# Refining a minibinder against a bacterial cupin

The starting design is a 66-residue minibinder that lays two helices and their connecting loop against a bacterial cupin.

Target sequence: MRAEDLIERLGLQPHPEGGWYRETWRAPSADGGRGAGTAIYYLLARGQRSHWHRVDASEIWLHHAGAALRLLTARDGVMRTRRLGTDWAAGELPQAVVAPGEWQAAEVDGDWVLVSCVVAPAFSFDGFEMAPPGWTPDGV

Starting binder sequence: NERERQARADAEQMMEAIRYMIKHPDDASTKELYGIIKKFEDLYGEAYAPEVRELYEELREKERRQ

Co-folded model of the target and the binder:
């Protein structure tokens, strides 16, 4: 299975942060505001990454298939790396939570990785911020 | 240098995503799309001023057809 095949089969589109996604669920909202949550499929192929960004809500990353995903987060100058996957003996875990306002980035350790990302409350591009070019987390 | 190459690749990927969203606006409203183009402009605007102008024009044209 190649990344291109998954992109076509799942109807994925490019994401402004990098990689490929499709929103699969958005909780209804009675007043047109933010609902309880959203879910997407998210795919990174070799050489792609989720660039440093943050959202104004909690985000859950759930590993489904492919290589391990390296999830990087940063808060208050402290950087953290987690490997998402199913190789328990190598210390991989299939789930991670990123706090509201925490900077995050992701890379793939192989040809491709497929995850879901759940955002609660519902994802909004108004609450989405990408880091400028050349930016790294403070705390050098 | 590598830093400049990476920034160019990042900008081009974000532009590709924005153009796709303009063509297929199911995931983002027109208001959100103007906001995303503004974010791109804030991040890359000086180096990509003609492209930013084109993105706004594409979105305005899409609005006229709706």
């Amino acid at each position: 299975m190649r990344a291109e095949d998954l992109i076509e089969r799942l109807g994925l589109q490019p994401h402004p942060e990098g990689g490929w996604y499709r929103e699969t669920w958005r909780a209804p909202s009675a007043d047109g505001g933010r609902g309880a949550g959203t879910a997407i499929y998210y795919l990174l192929a070799r050489g792609q990454r989720s660039h440093w960004h943050r959202v104004d809500a909690s985000e859950i990353w759930l590993h489904h298939a492919g290589a391990a995903l390296r999830l990087l987060t940063a808060r208050d100058g402290v950087m953290r790396t987690r490997r998402l996957g199913t190789d328990w003996a190598a210390g991989e875990l299939p789930q991670a939570v990123v706090a509201p306002g925490e900077w995050q980035a992701a890379e793939v350790d192989g040809d491709w990785v497929l995850v879901s990302c759940v955002v609660a409350p519902a994802f909004s591009f108004d609450g989405f911020e990408m880091a400028p070019p050349g930016w790294t987390p403070d705390g050098v | 240098n590598e830093r400049e190459r990476q920034a160019r690749a990042d900008a081009e990927q974000m532009m590709e995503a924005i153009r796709y969203m303009i063509k297929h606006p199911d995931d983002a409203s027109t208001k959100e799309l103007y906001g995303i183009i503004k974010k791109f402009e804030d991040l890359y605007g000086e180096a990509y001023a003609p492209e930013v102008r084109e993105l706004y024009e594409e979105l305005r044209e899409k609005e006229r057809r709706q």

Helix 1 runs along target Pro14, His15 and Pro16, covering them with binder residues including Met14, Ala17, Tyr20 and Met21. The loop reaches target Gln13, while helix 2 meets target Phe125, Phe128, Pro132 and Pro133.

All structures and outcomes here are computed predictions, untested in the laboratory. Each trial is compared with the parent sequence, the best design up to that point.

## Trial 1: Gln6→Thr + Glu16→Ile

In helix 1, Gln6 rests against target Arg49 and Glu16 against target Pro14. The variant scores level with the parent sequence and is not kept. Thr6 only grazes the arginine, while Ile16 preserves the proline contact, which apparently needs no charge.

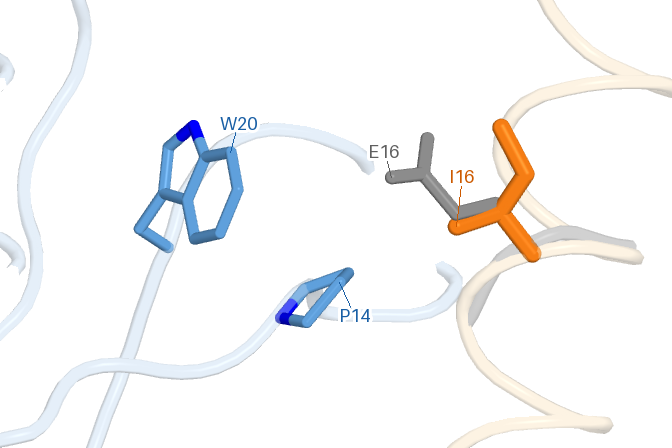
Glu16→Ile, with the old side chain in gray, the new one in orange, and target Pro14 and Trp20 in blue. Each close-up shows one of several predicted models, with close polar atoms joined by dashes; a bond that most other predictions lack is treated as absent in the text.

## Trial 2: Glu16→Val + Ala17→Leu

Binder Glu16 touches target Pro14, and its neighbor Ala17 sits against target Pro14, His15 and Pro16. This pair ranks far worse and is dropped. The binder can no longer be placed reliably. Leucine may be too bulky for the alanine's space, although valine, a poorer helix former, could contribute.

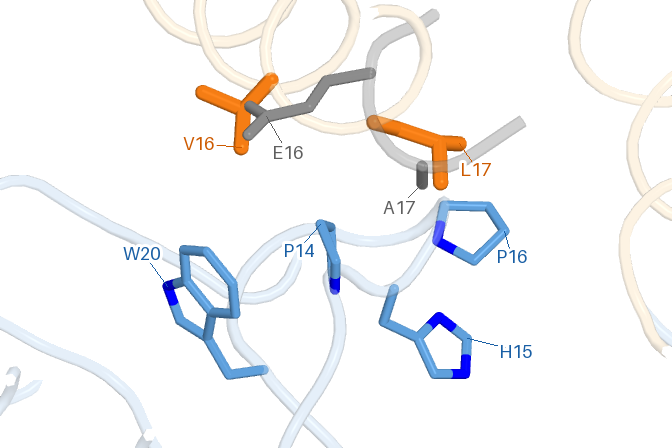
Ala17→Leu + Glu16→Val beside target Pro14, His15, Pro16 and Trp20.

## Trial 3: Asp27→Thr + Arg65→Ala

Asp27, in the binder's loop, hydrogen-bonds to target Gln13 but lies near the similarly charged target Glu23. Arg65, in helix 2, has no lasting target contact. The modelled interface improves, and both replacements enter the parent sequence.

Thr27 packs against target Gln13, Ala65 stays clear, and binder Arg3 loses its hydrogen bond to the backbone of target Gly134. Relief of charge repulsion is a plausible cause, though neither replacement is tested alone.

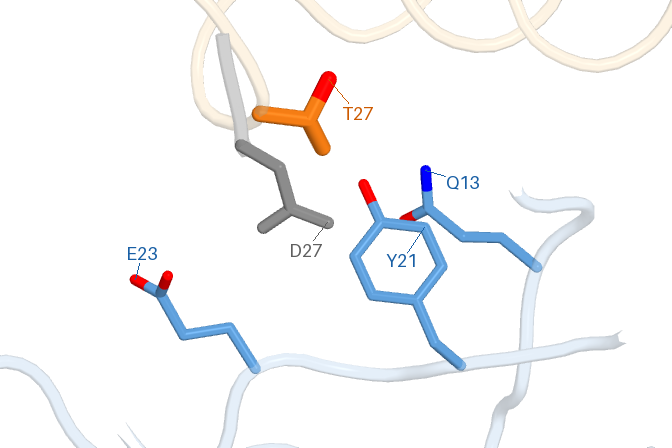
Asp27→Thr near target Gln13, Tyr21 and Glu23.

## Trial 4: Tyr44→Phe

Tyr44, in helix 2, lies against target Pro133. Removing its hydroxyl is disfavored by the calculation, so tyrosine stays. Phe44 touches the same proline, leaving the decline unexplained by the contacts.

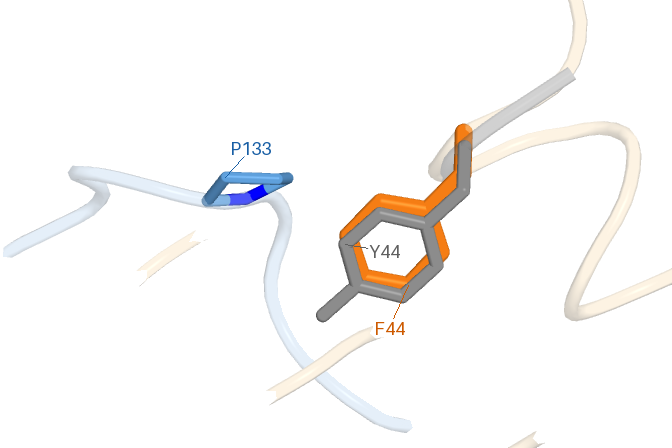
Tyr44→Phe next to target Pro133.

## Trial 5: Met14→Phe

Met14 reaches from helix 1 to target Pro16 and Met130. The replacement scores above the parent sequence and is carried forward. Phe14 keeps the same partners, so the gain probably reflects fit: a rigid aromatic ring offers a broad nonpolar face to proline and methionine.

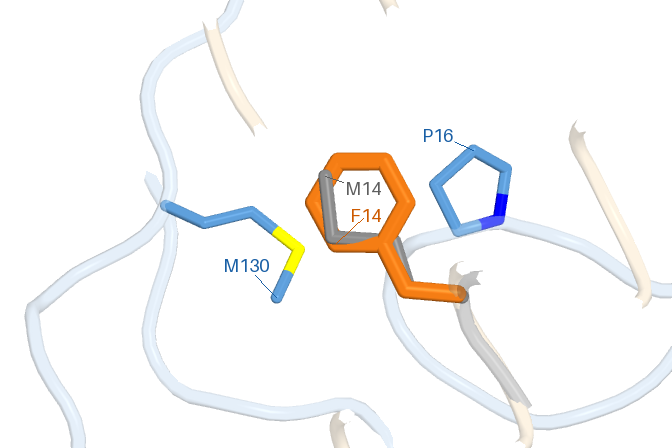
Met14→Phe with target Pro16 and Met130.

## Trial 6: Ala17→Gln + Thr27→Ile

Binder Ala17 faces target Pro14, His15 and Pro16, while loop residue Thr27 now only brushes target Gln13. The variant is expected to be a much weaker binder and is discarded. No dependable pose emerges. Crowding at position 17 would fit this result and trial 2, but the loop replacement may also matter.

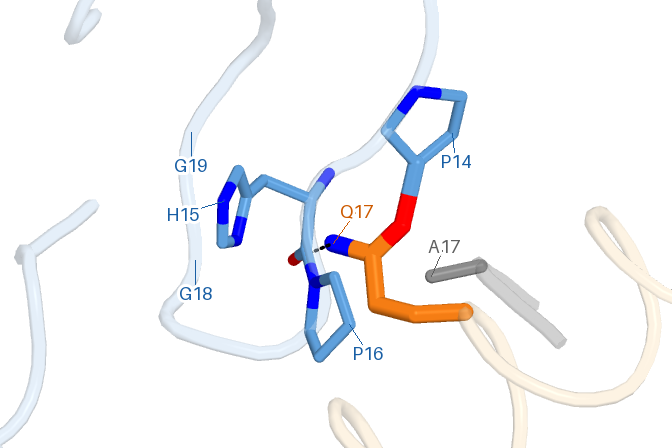
Ala17→Gln among target Pro14, His15, Pro16, Gly18 and Gly19.

## Trial 7: Tyr44→Phe

Binder Tyr44 still meets target Pro133, now in a parent sequence containing Phe14. This time the ranking hardly moves, and tyrosine is retained. Phe44 keeps the proline contact, and binder Asp10 gains packing against target His51. The contacts do not reveal why the earlier penalty disappears.

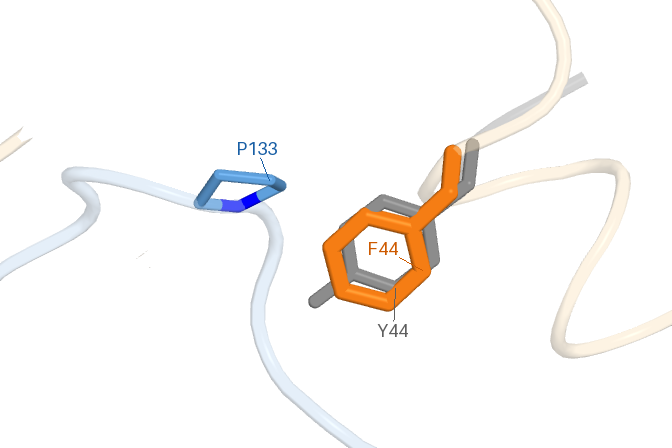
Tyr44→Phe beside target Pro133.

## Trial 8: Glu16→Met

Glu16, in helix 1, leans on target Pro14. The calculation shows no real preference, so the parent sequence stands. Met16 covers the same proline, and binder Asp10 again picks up target His51. Glutamate's carbon stem may already supply the packing needed here.

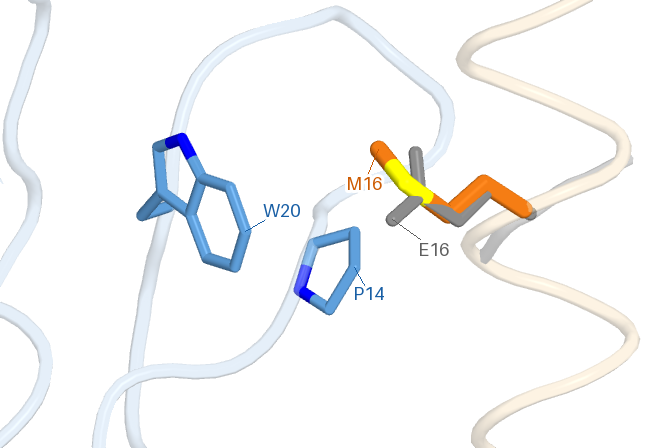
Glu16→Met near target Pro14 and Trp20.

## Trial 9: Arg3→Thr + Glu16→Met + Met21→Trp

Along helix 1, Arg3 skims target Gly134, Glu16 touches target Pro14, and Met21 contacts target Pro16 and Phe125. The combination scores far below the parent sequence and is rejected.

The new residues keep those contacts, and Trp21 even adds a hydrogen bond to target Tyr21. Since Glu16→Met alone is neutral, suspicion falls on tryptophan's bulk or the loss of Arg3.

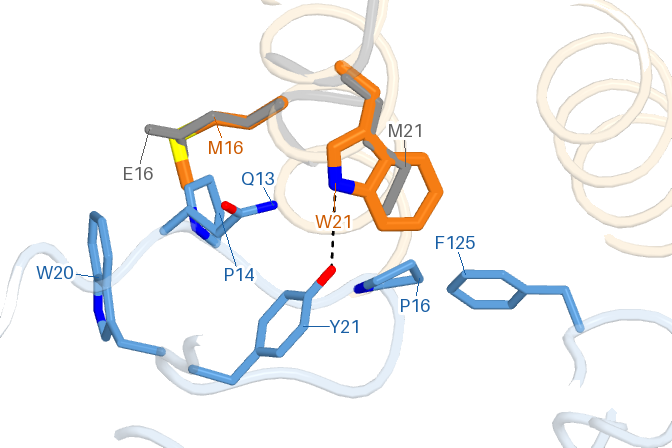
Met21→Trp + Glu16→Met with target Pro14, Pro16, Tyr21 and Phe125.

## Trial 10: Ala17→Val + Ile36→Thr

Binder Ala17 nestles against target Pro14, His15 and Pro16, and Ile36 in helix 2 meets target Phe125. The design ranks far worse and is set aside. Its placement on the target is uncertain. Even valine may overfill position 17, though the smaller, polar threonine could also weaken packing on the phenylalanine.

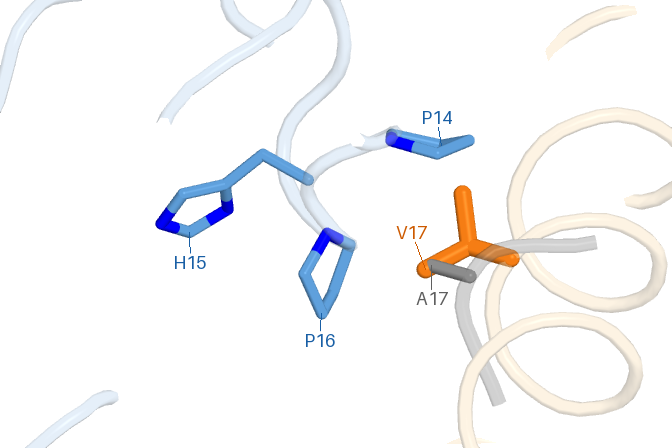
Ala17→Val facing target Pro14, His15 and Pro16.

## Trial 11: Gly35→Ile

Gly35, in helix 2, makes no persistent target contact. The variant ranks about the same, and glycine remains. Ile35 reaches target Phe125 and Asp126, binder Ile36 adds target Pro16 and Phe128, and binder Thr27 settles against target Gln13. Extra contact does not necessarily improve the prediction.

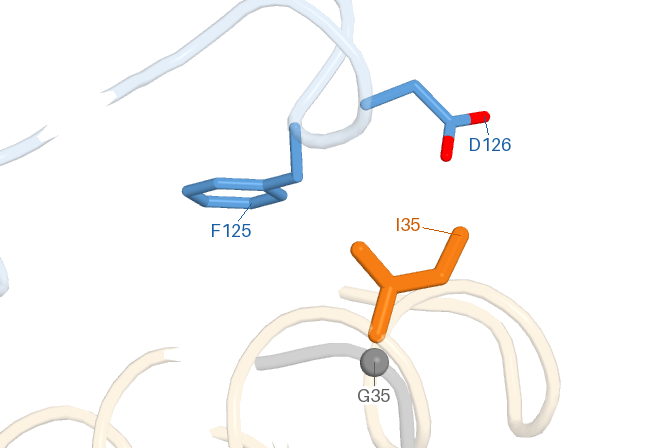
Gly35→Ile beside target Phe125 and Asp126.

## Trial 12: Tyr20→His + Lys39→Arg

Tyr20 in helix 1 covers target Gln13 and Pro14. Lys39 in helix 2 hydrogen-bonds to the target backbone at Phe125 and Phe128. The modelled interface deteriorates sharply, and neither replacement is kept.

His20 retains the packing and adds a hydrogen bond to target Gln13. Arg39 bonds to the backbone of target Phe125 and Asp126 and rests against the latter, abandoning Phe128. The smaller ring, the redirected bond or both could be responsible.

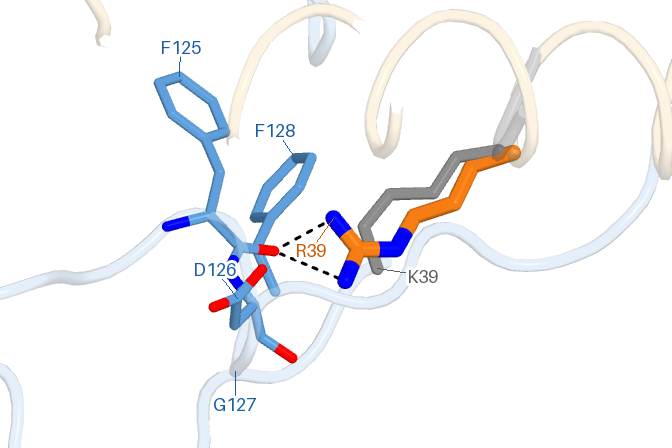
Lys39→Arg alongside target Phe125, Asp126, Gly127 and Phe128.

## Trial 13: Asp10→His + Gln13→Leu

In helix 1, Asp10 forms a salt bridge with target Arg49. Binder Gln13 hydrogen-bonds to the backbone of target His15 and Gly19 and touches target Gly18. The pair is strongly disfavored and goes no further.

His10 bonds to the backbone of target Pro16 and meets target His51, but Leu13 makes only glancing contacts. Binder Gln6 loses target Arg49, Phe14 loses target Met130, and Lys39 loses its bond to target Phe125. Leucine's side chain cannot hydrogen-bond, which, with the missing salt bridge, may loosen the interface.

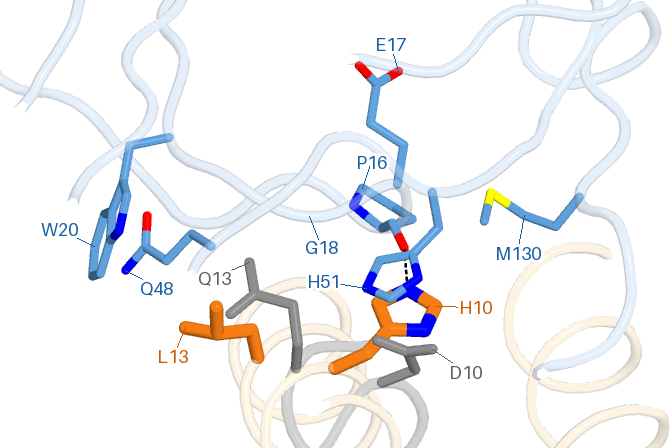
Gln13→Leu + Asp10→His near target Pro16, Gly18, Trp20 and His51.

## Trial 14: Met21→Phe

Binder Met21 lies against target Pro16 and Phe125. With phenylalanine, the design is expected to be a weaker binder, so methionine stays. Phe21 keeps these partners and adds target Tyr21. The site may suit a flexible chain better than a rigid ring, consistent with trial 9.

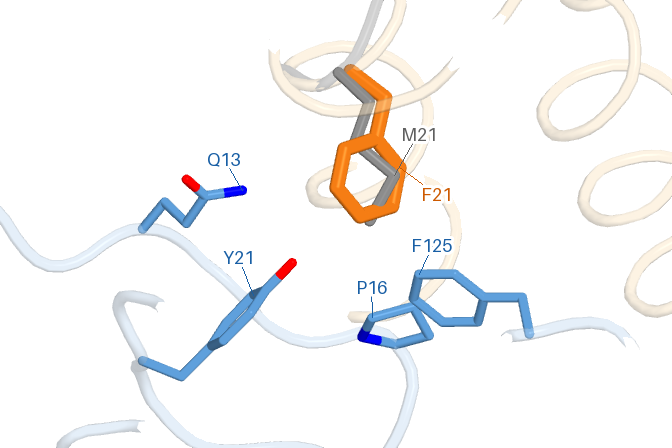
Met21→Phe among target Gln13, Pro16, Tyr21 and Phe125.

## Trial 15: Asp10→Glu + Glu32→Asp + Ile36→Leu

Binder Asp10 pairs with target Arg49. In helix 2, Glu32 has no stable target partner and Ile36 touches target Phe125. These conservative replacements together rank better, and all join the parent sequence.

Glu10 trades the salt bridge for packing and a hydrogen bond with target His51. Asp32 and Leu36 contact target Phe125, although Asp32 approaches the negative charge of target Asp126. Binder Lys31 gains a salt bridge to that aspartate, Thr27 packs against target Gln13, and Gln6 leaves target Arg49. Adjusted reach and shape probably help, but no single replacement can be credited.

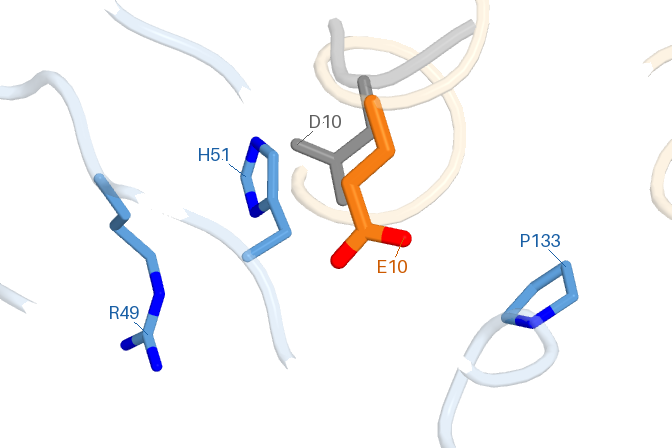
Asp10→Glu with target Arg49, His51 and Pro133.

## Trial 16: Phe14→Trp + Leu36→Tyr

Binder Phe14 contacts target Pro16 and Met130, and Leu36 contacts target Phe125. Enlarging both puts the variant far below the parent sequence, which is retained.

Trp14 keeps its partners, Tyr36 adds target Pro16 and Phe128, and binder Lys39 gains packing on target Phe125. However, binder Met21 loses that phenylalanine and Lys31 loses its salt bridge. The larger rings may displace their neighbors.

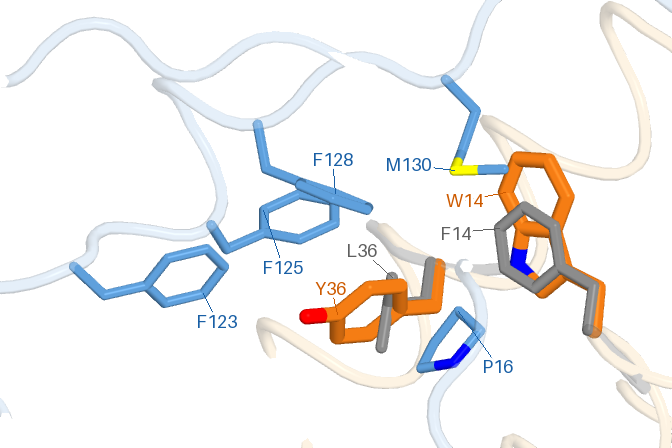
Leu36→Tyr + Phe14→Trp near target Pro16, Phe125, Phe128 and Met130.

## Trial 17: Gly35→Ile + Tyr44→Phe

In helix 2, Gly35 lacks a consistent target contact and Tyr44 rests on target Pro133. The result is essentially a tie, and neither replacement is adopted. Ile35 reaches target Phe125 and Phe44 keeps the proline, while binder Leu43 loses target Pro132. Gains and losses may cancel.

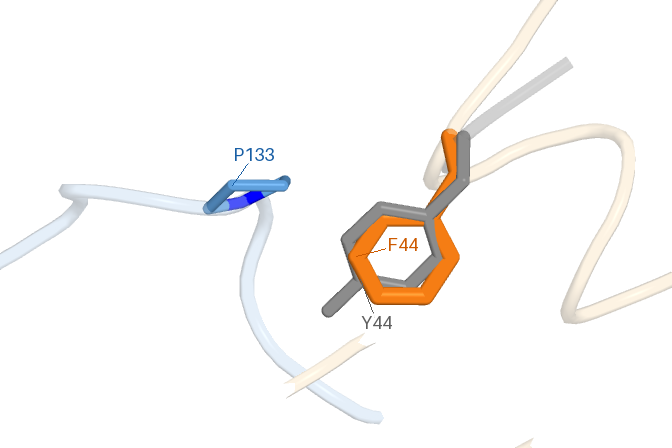
Tyr44→Phe with target Pro133.

## Trial 18: His24→Asn + Ala47→Asp

Neither His24 in the binder's loop nor Ala47 in helix 2 regularly touches the target. The variant scores about level, leaving the parent sequence unchanged. The new residues also stay out of contact, which likely explains the indifference.

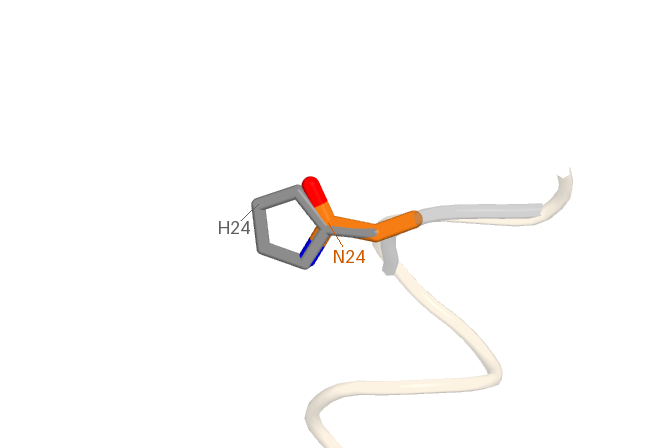
His24→Asn, with no target residue close enough to draw.

## The resulting design

The best design comes from trial 15 and ranks far better than the start, with a confidently predicted interface. It carries Asp10→Glu + Met14→Phe + Asp27→Thr + Glu32→Asp + Ile36→Leu + Arg65→Ala.

Final binder sequence: NERERQARAEAEQFMEAIRYMIKHPDTASTKDLYGLIKKFEDLYGEAYAPEVRELYEELREKERAQ

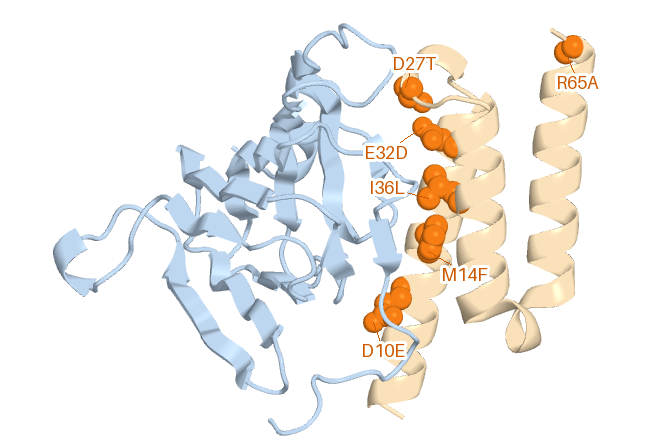
The final complex, with the target in pale blue, the binder in pale orange and side chains that differ from the start as orange spheres.

## What this target wants from a binder

The predictions favor closely fitted nonpolar side chains over target Pro14, Pro16, Phe125 and Met130. On the binder, that means phenylalanine at 14, a small alanine at 17, tyrosine at 20, a flexible methionine at 21 and an aliphatic residue such as leucine at 36. Among these, only positions 14 and 21 are tested individually. Binder Leu43 and Tyr44 cover target Pro132 and Pro133, and phenylalanine at 44 offers no advantage.

Around this patch, favored designs keep binder Gln13 and Lys39 hydrogen-bonded to the target backbone. The best also places Glu10 against target His51, Lys31 beside target Asp126, and an uncharged residue at 27, where aspartate sits near target Glu23. Binder positions 16, 24, 35 and 47 tolerate some variation without benefit.

The calculations disfavor every variant that enlarges Ala17, puts an aromatic ring at 21, or replaces binder Gln13 or Lys39, as well as the combination of larger rings at 14 and 36. Several of these gain contacts yet rank worse, so a new contact is best judged together with what it may displace.